Q: The target is the bacterial UPF0251 protein BWY34_00285: MLLEKKKRLLGSKMKKSSNFVLLDFKIMARPRRFKRICFNPSVDYFKPRGIPLNSLKVVELSFEEMETLRLKDVRKMDQIDAAKEMNTSQSTFQRILSSAREKVSFALVNGYAIKIIKE

The starting design is a 73-residue minibinder: QSYGELRLLIILIIINMAIEEEKNEEDRKQLIKIFKEAQKEKDPDEKTIEKLKEKLKKFGDNYYIKILVEALS

Predicted structure:
């Protein structure tokens, strides 16, 4: 209930952020600036439907953050095995995972788009 | 990963958050079933996402499910 009230207030007042089109960048031989070059609707891996991406604020998840979520929360790997798969320590894995979880919850509650980036 | 796969992955993460917070045992079991079925999708199209949304609508008392369905609507 409280989160719903905060989400509705923030969602009605949120402003957009920039976006990119990934398919166009495959043709361009993969420059690092693909998310800024693209003026079409970006690769928006999750956003509220019916609102254009350029009208939404964006929470960016790094590839590492997304991978920790995939391994732990989707594939249900234990943390030791997941950290090993990512070639990192358990403590580093936990810090990235905690940040990623917080970002997803924040975006969902506040009506932000979630965008996955390589860095 | 393709665009459709990454979008589904985020949806699955949110469903998992819903499962972890769900107090009703029957609802939690049904959400786990929906989660496992959705994991089998390799490249979901919009029709697949709409079917998933329709299955989730009946769990609207779950806060994460309510917000997810709103975002997909």
């Amino acid at each position: 209930m409280l989160l719903e009230k905060k989400k509705r207030l923030l969602g009605s007042k949120m402003k957009k952020s920039s976006n990119f089109v990934l398919l166009d960048f495959k043709i361009m031989a993969r420059p690092r600036r693909f998310k800024r070059i693209c003026f079409n609707p970006s690769v928006d891996y999750f956003k509220p439907r019916g609102i254009p991406l350029n009208s939404l604020k964006v929470v960016e998840l790094s590839f590492e953050e997304m991978e920790t979520l995939r391994l732990k929360d989707v594939r249900k790997m234990d943390q030791i095995d997941a950290a090993k798969e990512m070639n990192t320590s358990q403590s580093t894995f936990q810090r990235i995972l905690s940040s990623a979880r917080e970002k997803v919850s924040f975006a969902l509650v506040n009506g932000y788009a979630i965008k996955i980036i390589k860095e | 990963q393709s665009y459709g796969e990454l979008r589904l992955l985020i949806i699955l993460i949110i469903i998992n958050m819903a499962i972890e917070e769900e107090k009703n045992e029957e609802d939690r079991k049904q959400l786990i079933k929906i989660f496992k079925e959705a994991q089998k999708e390799k490249d979901p199209d919009e029709k697949t996402i709409e079917k998933l949304k329709e299955k989730l609508k009946k769990f609207g008392d779950n806060y994460y499910i309510k917000i997810l369905v709103e975002a997909l609507s």

What is the site like?

A: It is largely hydrophobic, built around target Phe46, Met66, Val74 and Leu108, and also includes charged Arg49, Asp73 and Lys76. All structures and outcomes here are computed, with nothing measured in a lab.

Q: The first trial changes binder lysine 66 to arginine and alanine 71 to leucine. Only the alanine has steady contacts, with target Phe46 and the Arg49 backbone. What happens to binding?

A: Predicted binding is about unchanged, so the start remains the reference, the best design so far. Leu71 adds target Pro48, but the binder shifts and loses the backbone hydrogen bond, perhaps offsetting the gain.

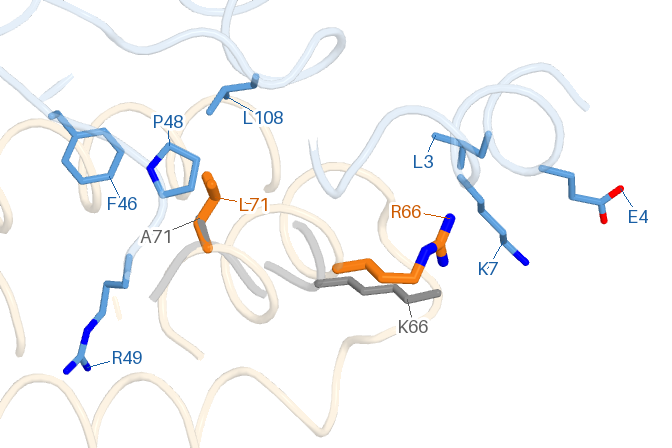
Alanine 71 to leucine and lysine 66 to arginine, old side chains gray and new orange, with target Phe46 and Pro48 in blue. Here and below, any dashes link polar atoms that lie close in one sampled model; only those that persist from model to model count as bonds in the text.

Q: Binder Asn16 touches target Asp73 and hydrogen-bonds to Lys76. How does asparagine 16 to tyrosine compare?

A: Its predicted affinity falls far short of the reference. No reliable binding arrangement emerges; the ring may be too bulky for this polar spot.

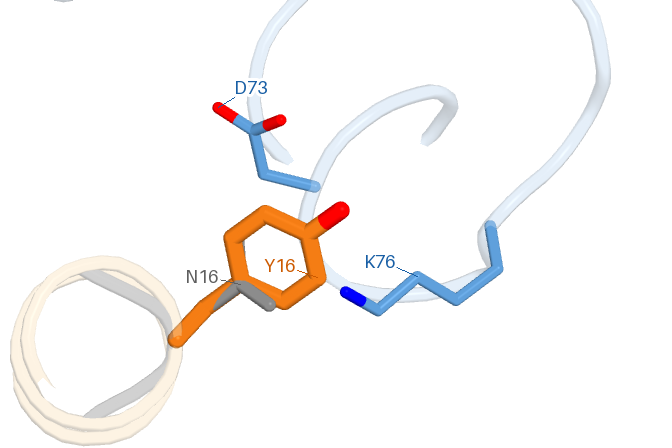
Asparagine 16 to tyrosine, overlaid on the earlier pose, with target Asp73 and Lys76.

Q: Does glutamate 46 to alanine, at a binder position without steady contacts, strengthen binding?

A: No, it is predicted to bind about as well. Alanine makes no lasting contact either.

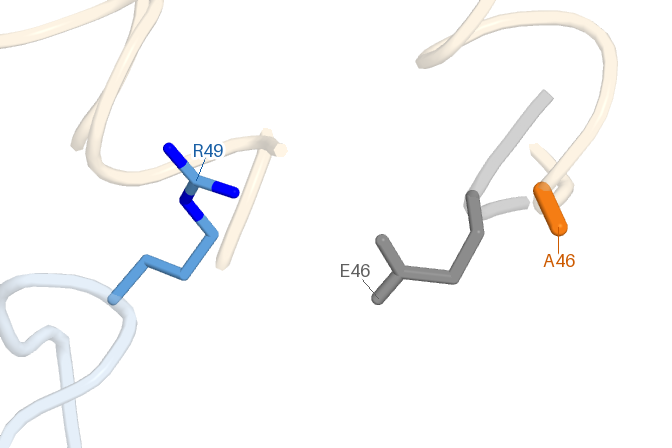
Glutamate 46 to alanine, with target Arg49.

Q: Binder Ile10, in helix 1, meets target Phe46, Met66 and Ile114. Summarise the effect of isoleucine 10 to leucine.

A: Reduced predicted binding. Leucine loses target Ile114, suggesting that side-chain shape matters in this pocket.

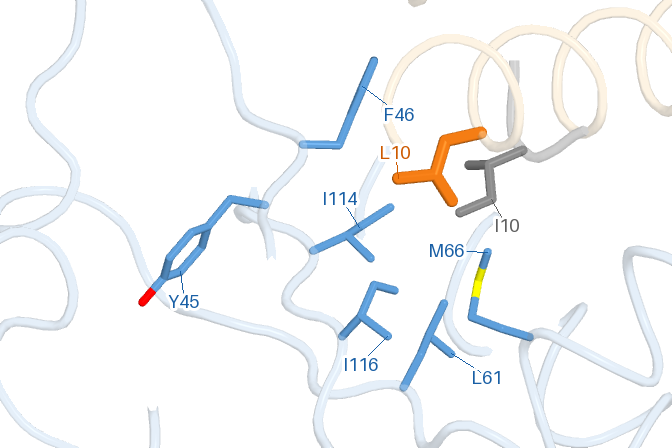
Isoleucine 10 to leucine, with target Phe46, Met66 and Ile114.

Q: How does alanine 71 to methionine look, where binder helix 4 meets target Phe46 and Arg49?

A: Promising: predicted binding improves, and this becomes the reference. Methionine touches target Phe46, Lys47, Pro48 and Leu108; its flexible chain probably covers surface that alanine cannot reach.

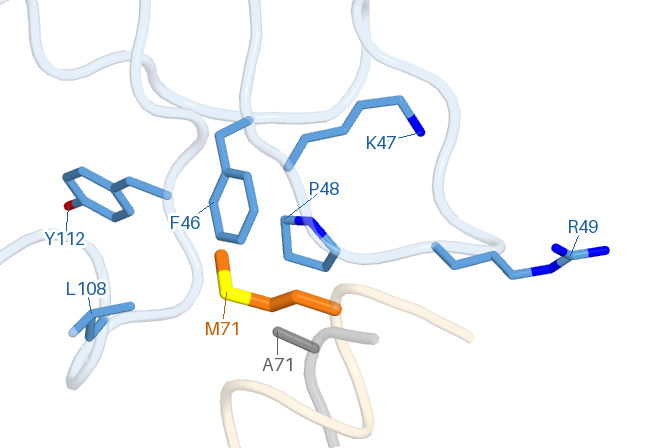
Alanine 71 to methionine, with target Phe46, Lys47, Pro48 and Leu108.

Q: Binder Leu9 rests against target Met66, Arg70 and Val74, and binder Ile11 against target Phe46. What does leucine 9 to tyrosine with isoleucine 11 to glutamine do?

A: It severely impairs predicted binding, leaving no dependable pose. Extra bulk at 9 or polarity at 11 could be responsible.

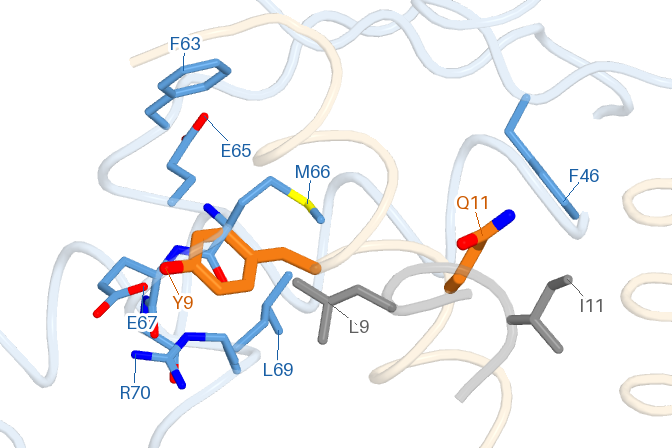
Leucine 9 to tyrosine and isoleucine 11 to glutamine, overlaid on the earlier pose, with target Phe46, Met66 and Arg70.

Q: At that same patch, how does leucine 9 to serine compare?

A: It falls short of the reference in predicted affinity. The binder shifts, and serine only grazes leucine's three partners, probably being too small and polar.

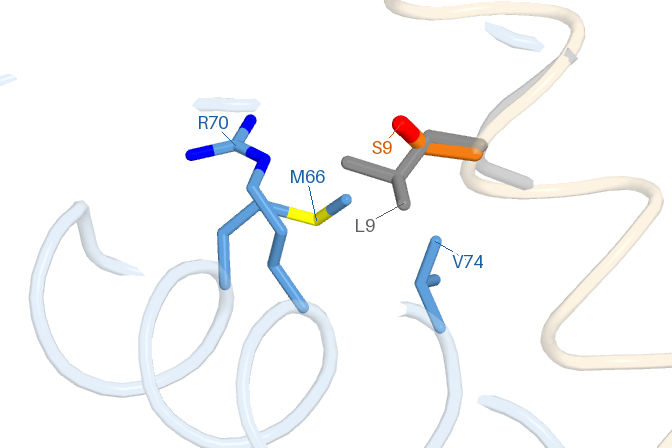
Leucine 9 to serine, the old binder overlaid on the new pose, with target Met66, Arg70 and Val74.

Q: Binder Ser73 makes a backbone hydrogen bond to target Arg49. Is leucine 9 to arginine with serine 73 to asparagine stronger?

A: No, it is predicted to be much weaker, with no trustworthy placement. A positive charge near target Arg70 is a plausible cause, though neither substitution is tested alone.

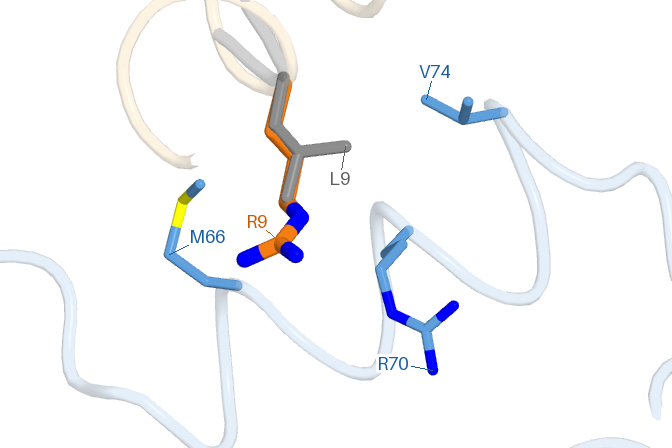
Leucine 9 to arginine, overlaid on the earlier pose, with target Met66, Arg70 and Val74.

Q: What is the consequence of leucine 9 to phenylalanine?

A: Greatly reduced predicted binding. The ring still touches target Met66, Arg70 and Val74, so those contacts do not explain the drop. Its shape may fit poorly.

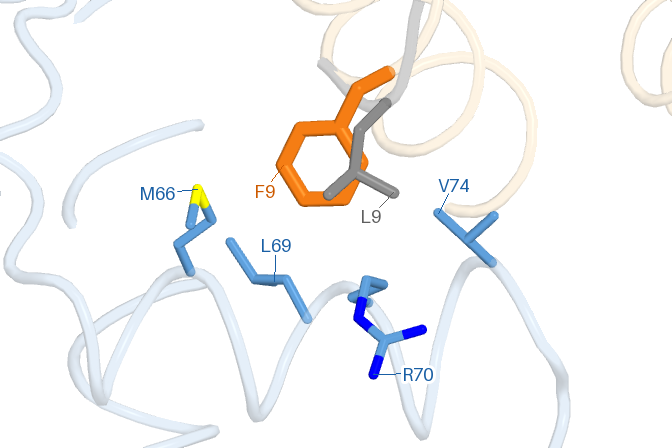
Leucine 9 to phenylalanine, with target Met66, Arg70 and Val74.

Q: How do isoleucine 10 to phenylalanine, isoleucine 14 to valine and glutamate 70 to tyrosine look together? On the target, the first position touches Phe46 and Met66, the second Phe46 and Leu108, and the third brushes Arg49.

A: Promising: modelled binding improves, and all three enter the reference. Phe10 adds target Leu61, Ile114 and Ile116, Val14 keeps only target Leu108, and Tyr70 has no steady partner. A better-filled pocket may explain it, but no substitution can be credited individually.

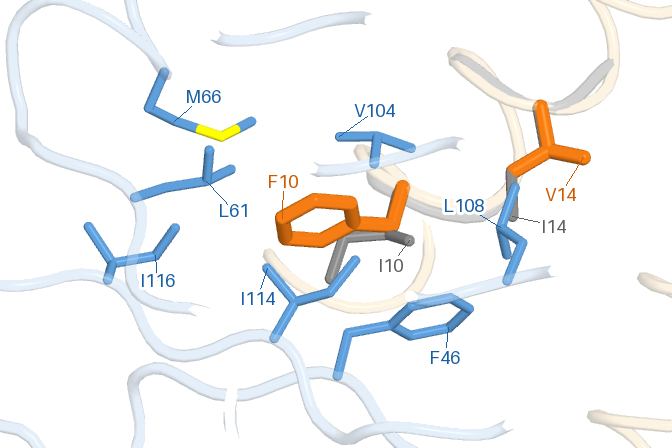
Isoleucine 10 to phenylalanine and isoleucine 14 to valine, the old binder overlaid on the new pose, with target Phe46, Leu61 and Leu108.

Q: Binder Tyr3 skims target Val43 and Tyr45. What does tyrosine 3 to glutamate do?

A: It enhances predicted binding and is kept. Glutamate settles against target Val43. Its charge may suit this positively charged target, although no salt bridge appears in this variant.

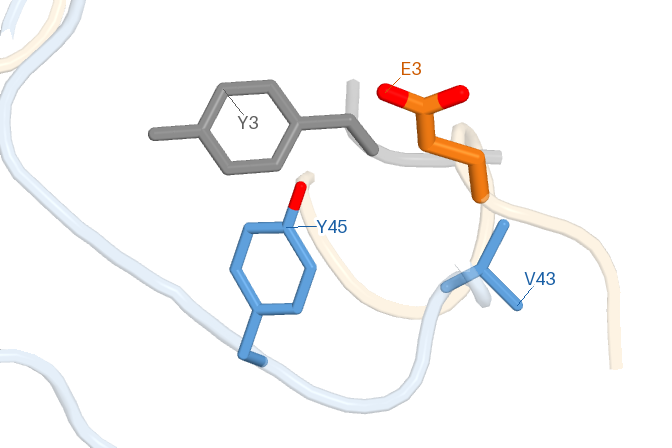
Tyrosine 3 to glutamate, with target Val43 and Tyr45.

Q: Next come asparagine 16 to tyrosine, glutamate 21 to lysine and tyrosine 64 to methionine. Asn16 meets target Asp73 and Lys76, Glu21 has no steady partner, and Tyr64 meets target Ser105 and Leu108. How does this compare?

A: Predicted affinity falls far below the reference, and the pose is uncertain. Tyr16 was damaging alone, so it may be sufficient here.

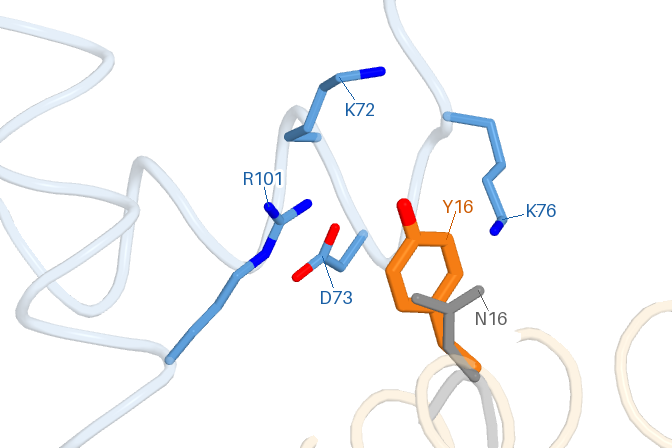
Asparagine 16 to tyrosine, overlaid on the earlier pose, with target Lys72, Asp73, Lys76 and Arg101.

Q: At that same position, does asparagine 16 to glutamine make a stronger binder?

A: No, a far weaker one in the prediction. Glutamine retains target Asp73 and the Lys76 hydrogen bond, so these contacts offer no explanation. Its extra length may matter.

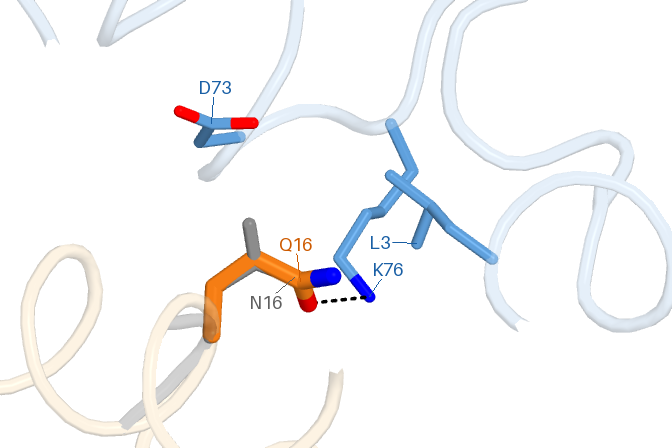
Asparagine 16 to glutamine, the old binder overlaid on the new pose, with target Asp73 and Lys76.

Q: Summarise phenylalanine 10 to histidine, in the pocket around target Phe46 and Leu61.

A: Sharply reduced predicted binding, without a credible pose. The smaller, polar ring probably suits this hydrophobic pocket badly.

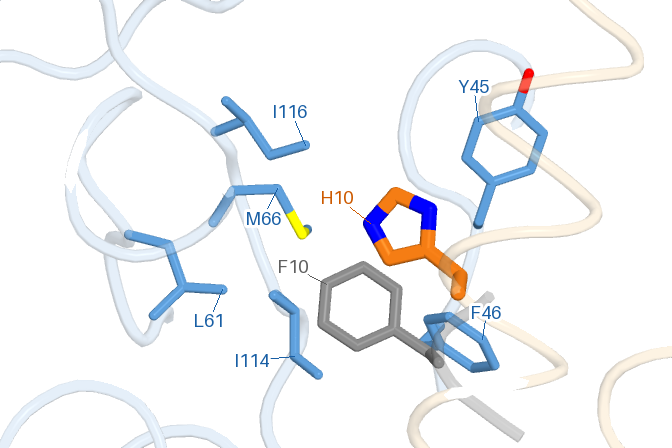
Phenylalanine 10 to histidine, with target Phe46, Leu61 and Met66.

Q: Binder Phe35, in helix 2, lies against target Val74 and Lys76. How does phenylalanine 35 to tyrosine look?

A: Very poor; predicted binding deteriorates greatly. Tyrosine hydrogen-bonds to the backbone of target Asp73 and Val74, but binder Leu9, Ile13 and Asn16 lose some packing. Accommodating the hydroxyl may cost more than it returns.

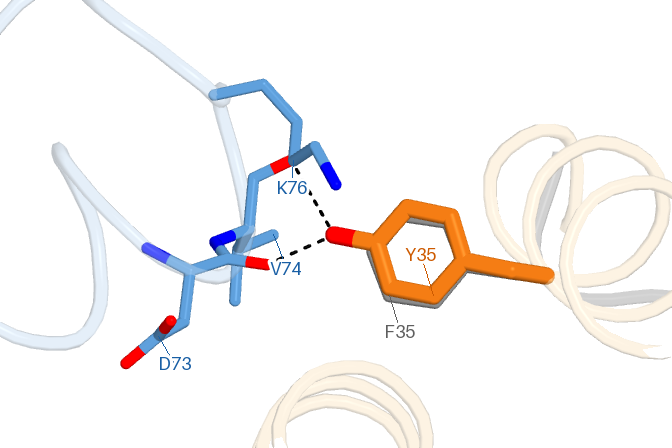
Phenylalanine 35 to tyrosine, with target Asp73, Val74 and Lys76.

Q: Binder Val14 touches target Leu108. What does valine 14 to leucine do?

A: It impairs predicted binding. That contact survives, but the binder moves and its Leu9 loses target Met66 and Arg70. Leucine's shape may displace helix 1.

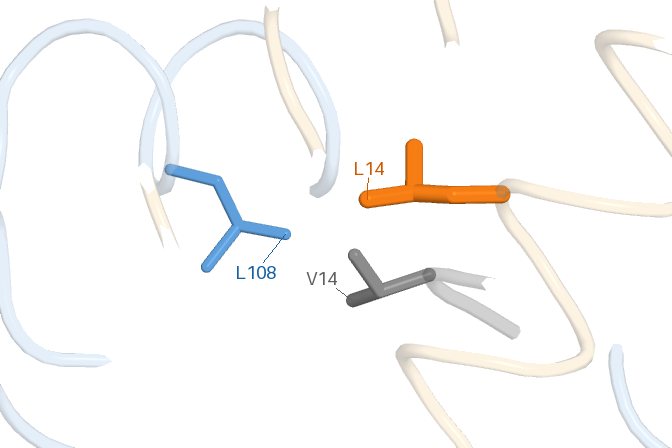
Valine 14 to leucine, with target Leu108.

Q: In binder helix 4, Tyr63 grazes target Val109 and Ile67 rests on target Leu108. How does tyrosine 63 to glutamine with isoleucine 67 to glycine compare?

A: It outperforms the reference in predicted affinity and replaces it. Gln63 sits against target Val109, while Gly67 hardly reaches target Leu108. Binder Glu3 gains a salt bridge to target Arg49, and binder Leu6 and Leu9 reach target Phe39. Less bulk may let the binder settle better, though the two effects cannot be separated.

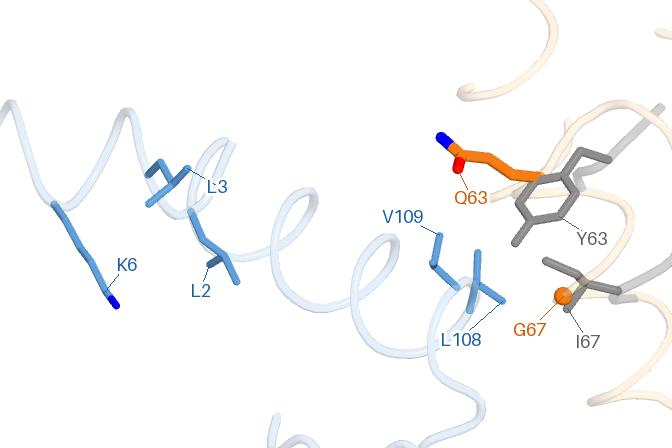
Tyrosine 63 to glutamine and isoleucine 67 to glycine, with target Leu108 and Val109.

Q: Binder Lys42 sits in a loop without steady target contacts. Is lysine 42 to glutamate stronger?

A: No, it is expected to bind about as well, and the reference stays. Glutamate finds no lasting partner either.

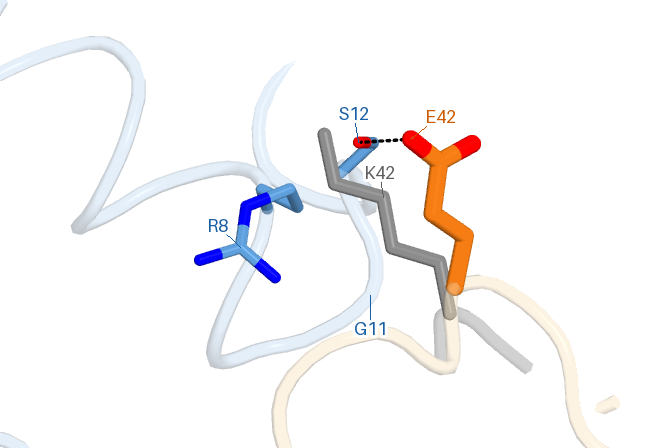
Lysine 42 to glutamate, the old binder overlaid on the new pose, with target Arg8, Gly11 and Ser12.

Q: Which design is best overall?

A: The one carrying Glu3, Phe10, Val14, Gln63, Gly67, Tyr70 and Met71. It has a confidently modelled interface and is predicted to bind far better than the start: QSEGELRLLFILIVINMAIEEEKNEEDRKQLIKIFKEAQKEKDPDEKTIEKLKEKLKKFGDNQYIKGLVYMLS

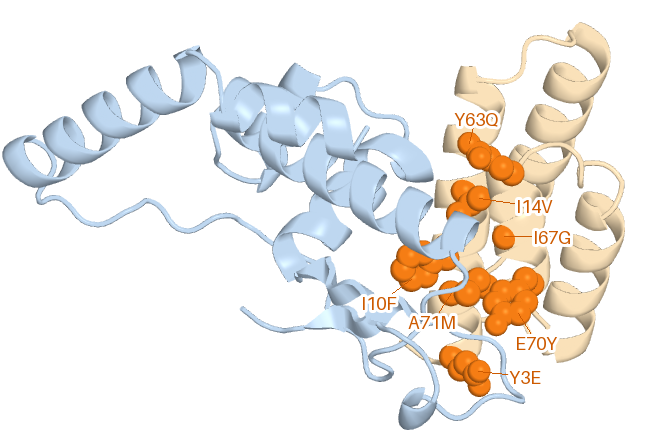
The final complex, target pale blue and binder pale orange, with substituted side chains as orange spheres.

Q: What does this target want from a binder?

A: The predictions favor a closely fitted hydrophobic face on helix 1: leucine at 9 against target Met66 and Val74, phenylalanine at 10 in the pocket around target Phe46, and valine over leucine at 14. Around it, they favor methionine at 71 on target Phe46, asparagine at 16 and phenylalanine at 35 by target Lys76, and glutamate at 3 near target Arg49. Smaller residues at 63 and 67 are favored as a pair.

They disfavor aromatic or small polar residues at 9, leucine or histidine at 10, longer side chains at 16, and an added hydroxyl at 35.